Student: The target is CopZ, a copper chaperone from Bacteroidota, and its site is a patch of strands with neighbouring loops. The binder is a nanobody.

Target sequence: MTTVEIFKTNVCEPRTGQRLIKKLLRHYPEARINFDLEDCDRVLRVEGRLLSSEQIAATLQNEGFECEVLN

Starting nanobody: QVQLVESGGGSVQAGGSLRLSCAASGKTFSLYRMGWFRQAPGKEREGVAALRVYGGVTYYADSVKGRFTVSLDNAKNTVYLQMNSLKPEDTALYYCAAADQPTSRRLNPGGYDYWGQGTQVTVSA

The two are predicted to dock like this:
């Protein structure tokens, strides 16, 4: 079952976003992953199967970025 | 994959109000943004208002700010445009649009993948 997870982040740079997407794809190789960096919450959108919001948030947090579920 | 159907258009005198509705069906769980666009005869299609589905963040064209309000009823997968203090220059064919991907093109037609057929709004002096 495909789901969508939305996160508020503080990622500012497109190259940083691209690097983080690559790291997330190691866990979710078939996911569609995009940032909206001009959004006021600098949204991360992850669409895929068997997503863990906790794991996704931890991936960004381990790189020094804020990441929390946005509902 | 997503179908959009607008309703609520009509004719009204200047100063009046109308409420447009846009019902979404199909793969609606994937939608990220929904918006309203309009096109008057001889003019390019322009963004009017948009709403980020998550968290309810809204965007408005300067020409409608303070007069129009976009909102979402998640239970009905329906976005609304409440149009108050209508002016003759608001006369246009109004389109609902939706996108499933994040984009900085909030009020630009190029940022939207799904479109309705349009509903006519006519404002008499």
């Amino acid at each position: 079952m495909t789901t969508v997870e939305i996160f508020k982040t503080n990622v500012c740079e497109p190259r940083t976003g691209q690097r983080l997407i690559k790291k997330l794809l190691r866990h979710y190789p078939e996911a569609r992953i995009n940032f909206d960096l001009e959004d006021c919450d600098r949204v991360l959108r992850v669409e895929g199967r068997l997503l863990s919001s906790e794991q996704i948030a931890a991936t960004l947090q381990n790189e020094g970025f804020e990441c929390e579920v946005l509902n | 994959q997503v179908q959009l159907v607008e309703s609520g258009g009509g004719s009204v005198q200047a100063g009046g109000s109308l409420r447009l509705s846009c019902a979404a069906s199909g793969k609606t769980f994937s939608l990220y943004r929904m918006g309203w666009f309009r096109q008057a005869p001889g003019k390019e299609r322009e963004g009017v208002a948009a709403l980020r589905v998550y968290g309810g963040v809204t965007y408005y064209a300067d020409s409608v700010k303070g007069r129009f309000t976009v909102s979402l009823d998640n239970a009905k997968n329906t976005v609304y445009l409440q149009m108050n203090s209508l002016k003759p220059e608001d006369t246009a064919l109004y389109y609902c649009a939706a996108a499933d991907q994040p984009t900085s093109r909030r009020l630009n037609p190029g940022g939207y993948d799904y479109w309705g057929q349009g509903t006519q709004v006519t404002v008499s002096a």

How do they meet?

Tutor: Every structure and outcome here is a computed prediction, unverified by measurement. With each chain numbered sequentially, the target's strands offer nonpolar V4, I6 and V43 beside polar R32, N34, D36, R45 and E47. An acidic loop spans E38 to D41, and the chain ends in L70 and N71. All three binding loops of the nanobody, CDR1 to CDR3, touch this site. Each candidate is built on the best design so far, the incumbent.

Student: My colleague thinks F29L with R106H binds more poorly than the start. Is that true?

Tutor: Yes, predicted binding is weaker, so the start stays. In CDR1, F29 rests against target T2 and V4, whereas the smaller leucine finds no steady partner. In CDR3, R106 hydrogen-bonds to the backbone of target E38, while histidine only leans on that residue. Either loss could be responsible.

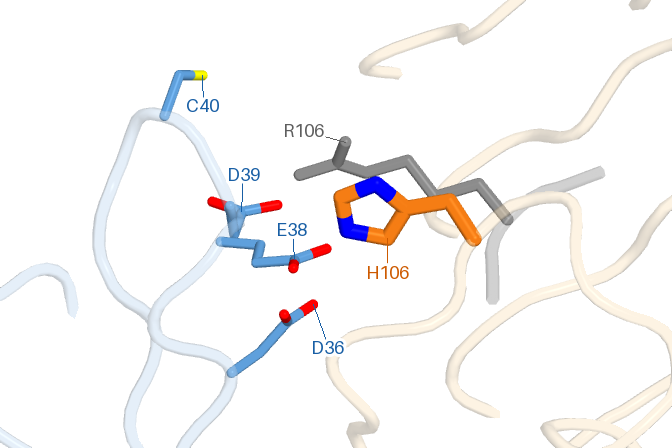
R106H near target D36, E38, D39 and C40, with the old side chain gray, the new one orange and target residues blue. Throughout, dashed lines are the polar contacts of just the one model drawn; the discussion ignores those that don't recur across predictions.

Student: Would G55R help or hurt the interaction?

Tutor: It is predicted to help, and becomes the incumbent. The CDR2 glycine makes a backbone-to-backbone hydrogen bond with target N71. Arginine instead lies against target L70, probably because its long hydrocarbon stem offers the leucine a surface that glycine lacks.

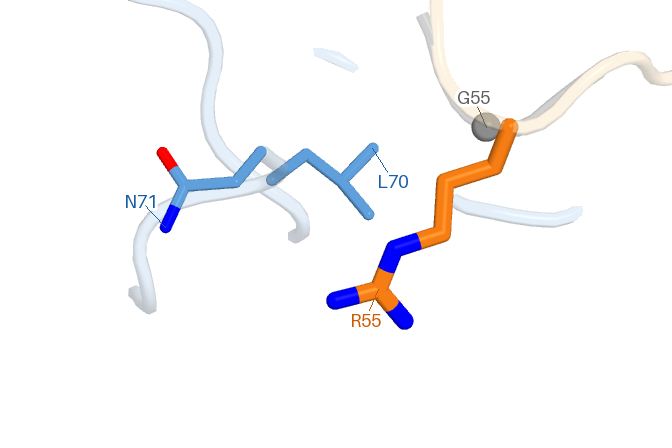
G55R beside target L70 and N71.

Student: Is F29K a gain-of-affinity edit?

Tutor: No, predicted affinity falls, and the incumbent stands. The binder loses its ring's contacts with target T2 and V4, and lysine settles on nothing in this candidate. Binder R55 gains a hydrogen bond to the backbone of target L70, apparently too little to compensate.

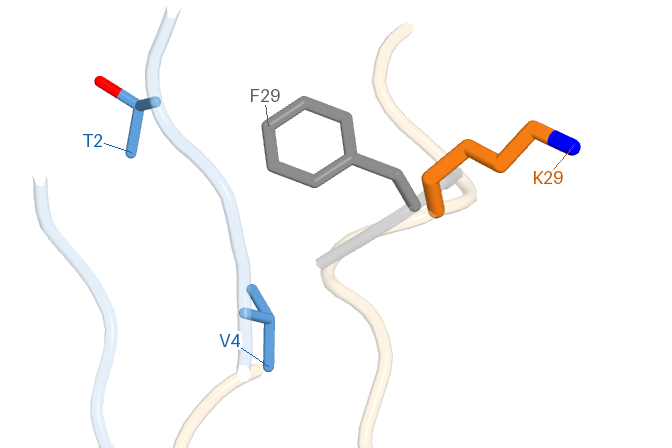
F29K beside target T2 and V4.

Student: Which direction does binding move with Y32G and P102S?

Tutor: Sharply downward in the prediction, so neither is kept. Y32 in CDR1 hydrogen-bonds to target D36 and touches V43, while P102 in CDR3 sits against target N34, D36 and R45. The candidate cannot be placed reliably on the target. Removing both rings plausibly costs packing and loosens both loops, but their shares cannot be separated.

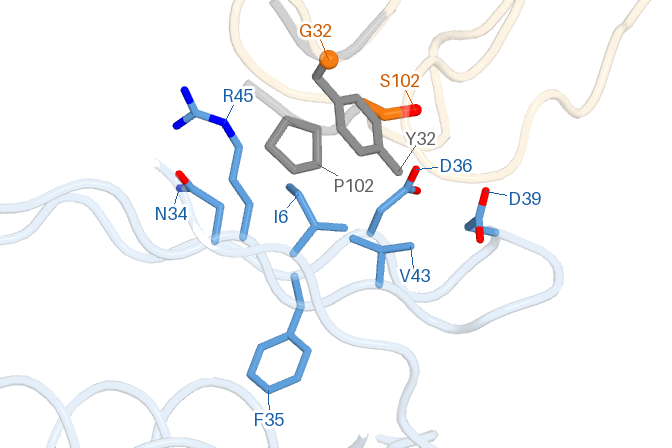
Y32G and P102S laid onto the earlier design's pose, near target N34, D36, V43 and R45.

Student: Give me a call on Y32K with Y54P: keep, cut, or indifferent?

Tutor: Cut; modelled binding is far worse. This removes the tyrosine at target D36 and V43 along with Y54 of CDR2, which covers target I6. No trustworthy arrangement of the complex emerges. I suspect the nonpolar patch needs those rings, and proline may also distort CDR2.

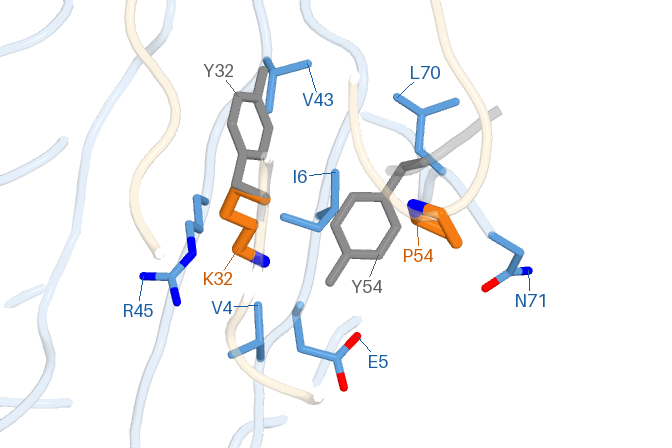
Y32K and Y54P laid onto the earlier design's pose, near target V4, I6, V43 and R45.

Student: Would you expect R55V to destabilise the complex?

Tutor: Yes, likely by a lot, so R55 stays. Arginine lies against target L70, but with valine the binder has no convincing placement. Since glycine also works here, lost arginine packing is not the whole story. Valine branches close to the backbone, which may disfavor the shape this loop needs.

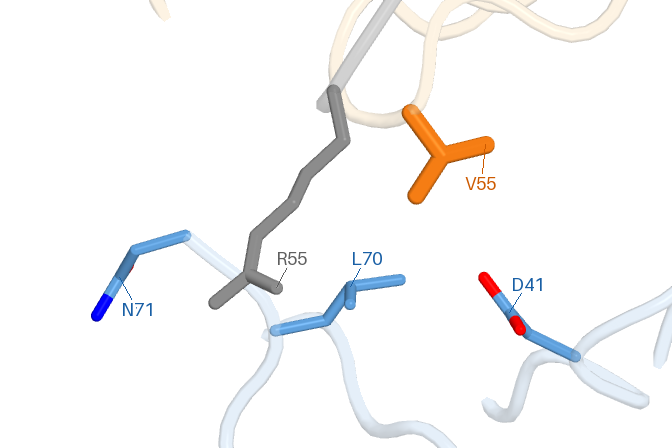
R55V near target D41, L70 and N71.

Student: My colleague expects V57S with Q101V to bind more poorly than the incumbent. Do you agree?

Tutor: Yes, computed binding is worse, and both are dropped. V57 in CDR2 only grazes target C40, and serine similarly grazes D39 and C40. In CDR3, Q101 hydrogen-bonds to target N34, which valine can touch but not bond to with its side chain. Binder R52 gains contact with target V43. The lost bond may matter, though neither edit is isolated.

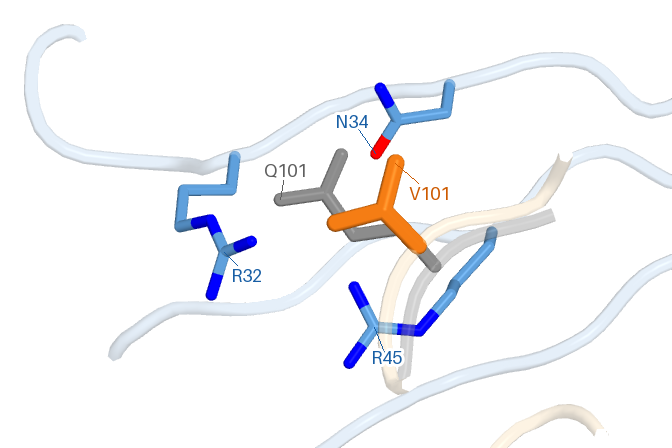
Q101V near target R32, N34 and R45.

Student: Would Y32K alone help or hurt?

Tutor: It is predicted to hurt badly, so Y32 stays. Tyrosine both bonds to target D36 and rests on V43, while the lysine candidate yields no dependable complex. A positive charge might look attractive beside an aspartate, but this position seems to need a broad ring with a polar tip.

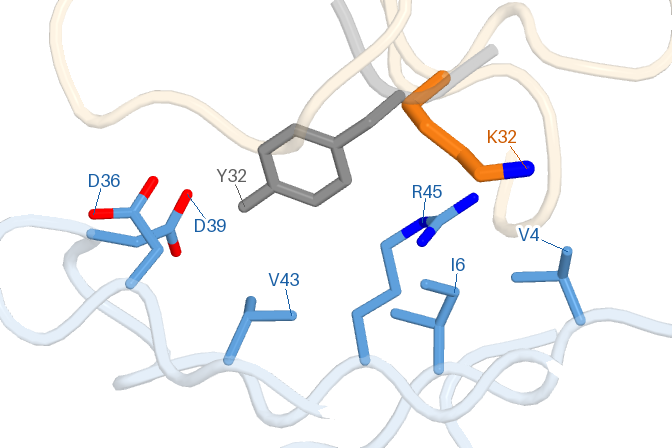
Y32K near target I6, D36, V43 and R45.

Student: Do Q101A and R105G together bring a gain of affinity?

Tutor: Yes, predicted affinity improves, and both CDR3 edits join the incumbent. Alanine gives up the hydrogen bond to target N34 and only brushes R32, N34 and R45. Binder position 105 has no steady contact before or after. Elsewhere, binder Y32 gains contact with target R45, and binder S104 leaves target E38. These contacts do not readily explain the gain; shedding two long side chains may let the loop settle better.

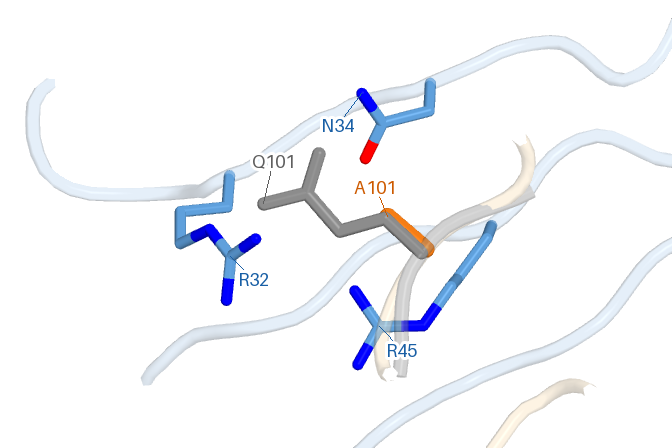
Q101A near target R32, N34 and R45.

Student: Which way does binding move with Y32D and Y54N?

Tutor: Far downward, as modelled, and the incumbent stands. Binder Y32 now touches target I6, D36, V43 and R45, and binder Y54 also covers I6. With the replacements, no reliable placement is found. Short polar side chains probably cover that surface poorly, and aspartate may repel target D36.

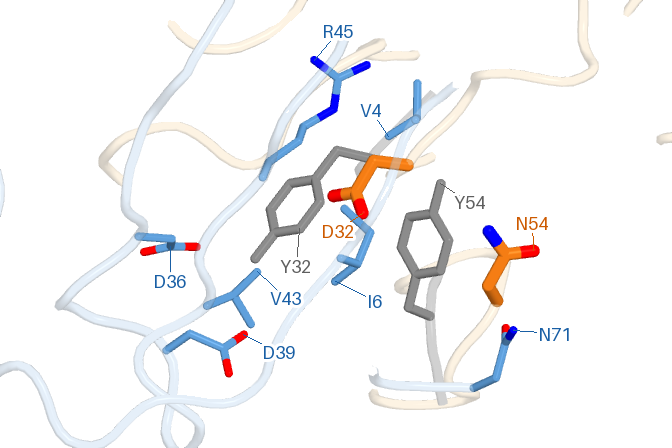
Y32D and Y54N near target I6, D36, V43 and R45.

Student: What is your call on Y54R: keep, cut, or indifferent?

Tutor: Cut; expected binding worsens greatly. The ring on target I6 is gone, and the binder's position becomes uncertain. This single edit shows that Y54 matters in its own right, presumably because a flat aromatic face suits isoleucine better than a flexible, charged chain does.

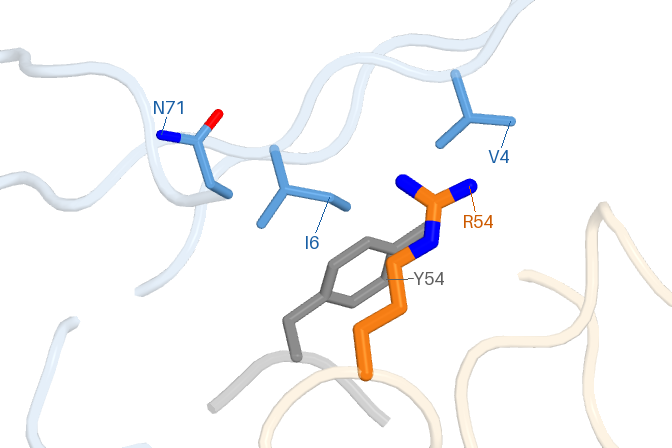
Y54R near target V4, I6 and N71.

Student: Would you expect K27N with R106K to destabilise the complex?

Tutor: No, stability likely stays about the same, and the incumbent is retained. K27 in CDR1 forms a salt bridge with target E47, while asparagine has no lasting contact. At binder position 106, lysine preserves arginine's hydrogen bond to the backbone of target E38. That suggests the bridge is dispensable here and either long, basic side chain can supply the bond.

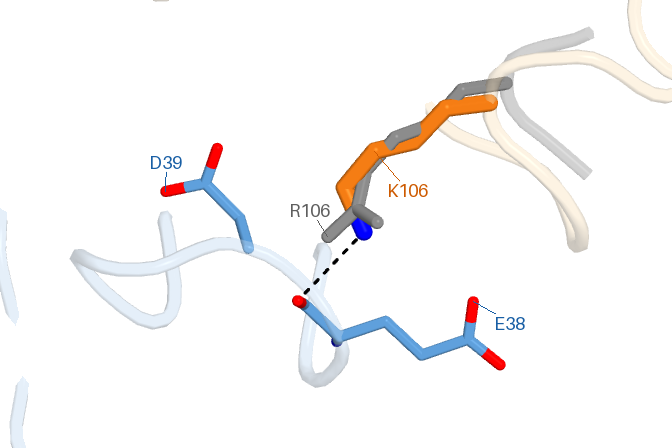
R106K beside target E38 and D39.

Student: Is it true, as my colleague thinks, that F29K with S30P binds more poorly than the incumbent?

Tutor: No, it is predicted to bind more strongly, and both edits are carried forward. Binder F29 gives up target T2, T3 and V4, and lysine forms a salt bridge with target E47, despite the like charges of R32 and R45 nearby. Binder S30 loses its backbone hydrogen bond to target R45, but proline takes over contact with V4. Binder R55, A101 and R106 also gain contacts with target N71, R45 and E38, respectively.

Since F29K alone hurts in an earlier incumbent, proline may be covering V4 while steering lysine toward E47. That is an inference, as CDR3 also differs between those candidates.

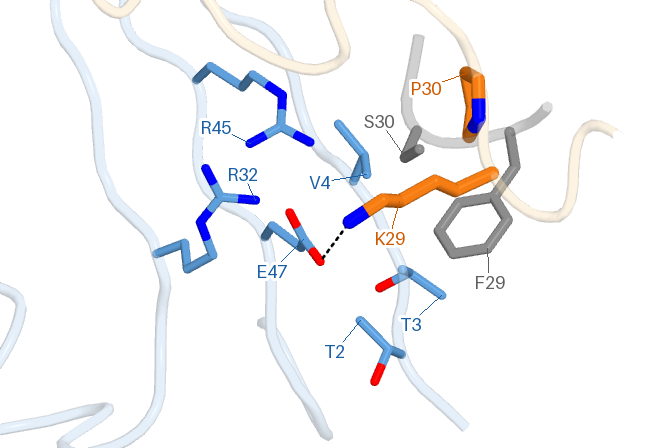
F29K and S30P near target T2, V4, R32, R45 and E47.

Student: Would A101N help or hurt?

Tutor: Hurt, and greatly, by the prediction, so A101 stays. Alanine nestles against target R45, whereas asparagine hydrogen-bonds to target N34. Meanwhile binder Y32 loses target I6, and binder R106 loses a salt bridge and a backbone hydrogen bond to target E38. The larger side chain seems to win one bond at the cost of the wider fit.

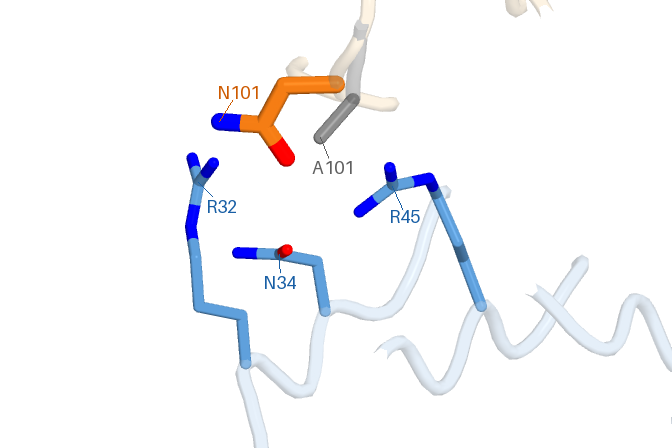
A101N near target R32, N34 and R45.

Student: Is R52K with G105R a gain-of-affinity pair?

Tutor: No, computed affinity drops steeply, and neither is kept. R52 in CDR2 forms salt bridges with target D39 and D41 and touches V43, while binder G105 just skims target E38. The candidate has no credible bound arrangement. Lysine keeps the charge but lacks arginine's forked head, so it may fail to span both acids. Restoring arginine at 105 could also contribute, although earlier incumbents accommodate it.

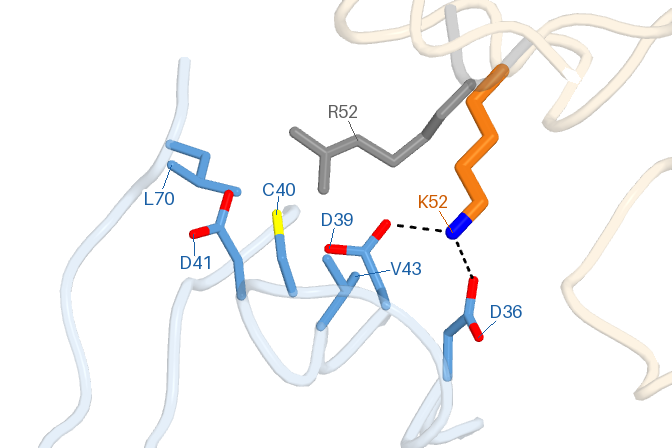
R52K near target D36, D39, D41 and V43.

Student: Which direction does binding take with Y59W and G105F?

Tutor: Steeply downward in the prediction, leaving the incumbent in place. Y59 in CDR2 hydrogen-bonds to target D39, which tryptophan hardly reaches, and phenylalanine at binder position 105 finds no steady partner. Binder R106 gains a salt bridge with target D36, but binder Y32 loses its hold on D36 and binder R52 leaves target V43. Added bulk at either position may displace the centre of the interface.

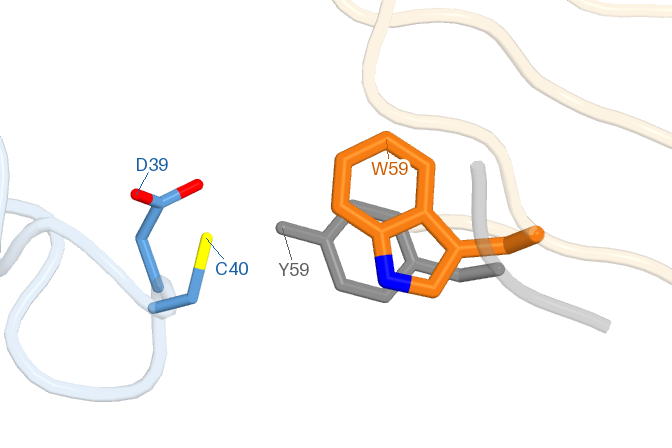
Y59W beside target D39 and C40.

Student: Give me a call on R33H with Y54R: keep, cut, or indifferent?

Tutor: Cut; predicted binding is far weaker. R33 in CDR1 forms a salt bridge with target D36, which the shorter, mostly neutral histidine scarcely touches. Binder R54 does contact target I6 here and bonds to the backbone of L70, while binder R106 loses a backbone hydrogen bond to target E38. Because Y54R is already damaging alone, the cost of R33H is uncertain.

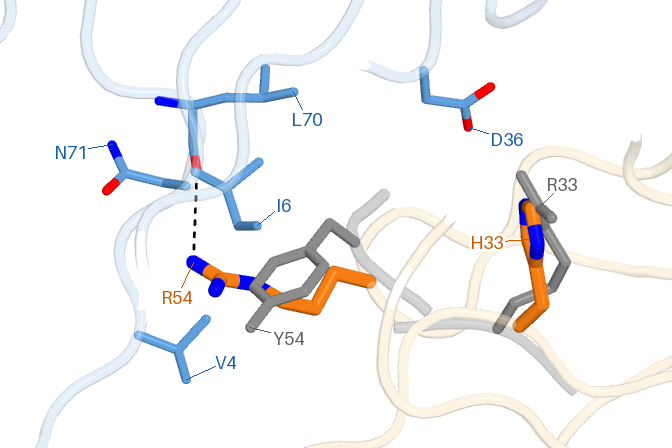
R33H and Y54R near target I6, D36 and L70.

Student: Which design comes out best overall?

Tutor: The one carrying F29K, S30P, G55R, Q101A and R105G. It is predicted to bind far better than the start, with a confidently modelled interface.

Final nanobody: QVQLVESGGGSVQAGGSLRLSCAASGKTKPLYRMGWFRQAPGKEREGVAALRVYRGVTYYADSVKGRFTVSLDNAKNTVYLQMNSLKPEDTALYYCAAADAPTSGRLNPGGYDYWGQGTQVTVSA

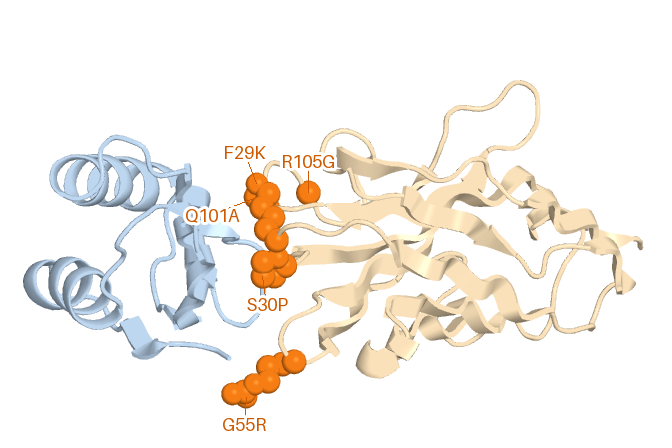
The whole final complex, with the target pale blue, the binder pale orange and side chains that differ from the start as orange spheres.

Student: What does this target want from a binder?

Tutor: The predictions favor tyrosines at binder positions 32 and 54 over the target's I6 and V43 patch, with Y32 also bonding to target D36. They favor basic side chains and hydrogen-bond donors facing the target's acids: binder R33 at D36, R52 at D39 and D41, Y59 at D39, and arginine or lysine at 106 beside E38. The evidence for those polar positions comes from paired edits, so it is less direct.

Around that core, they favor binder R55 against target L70, and K29 together with P30 at target E47 and V4. In CDR3 they favor compact residues: A101 and P102 against target R45, along with G105.

They argue against replacing either central tyrosine, putting valine at 55 or asparagine at 101, and removing F29 without something else covering target V4. A new hydrogen bond or salt bridge appears worthwhile only when the surrounding fit survives.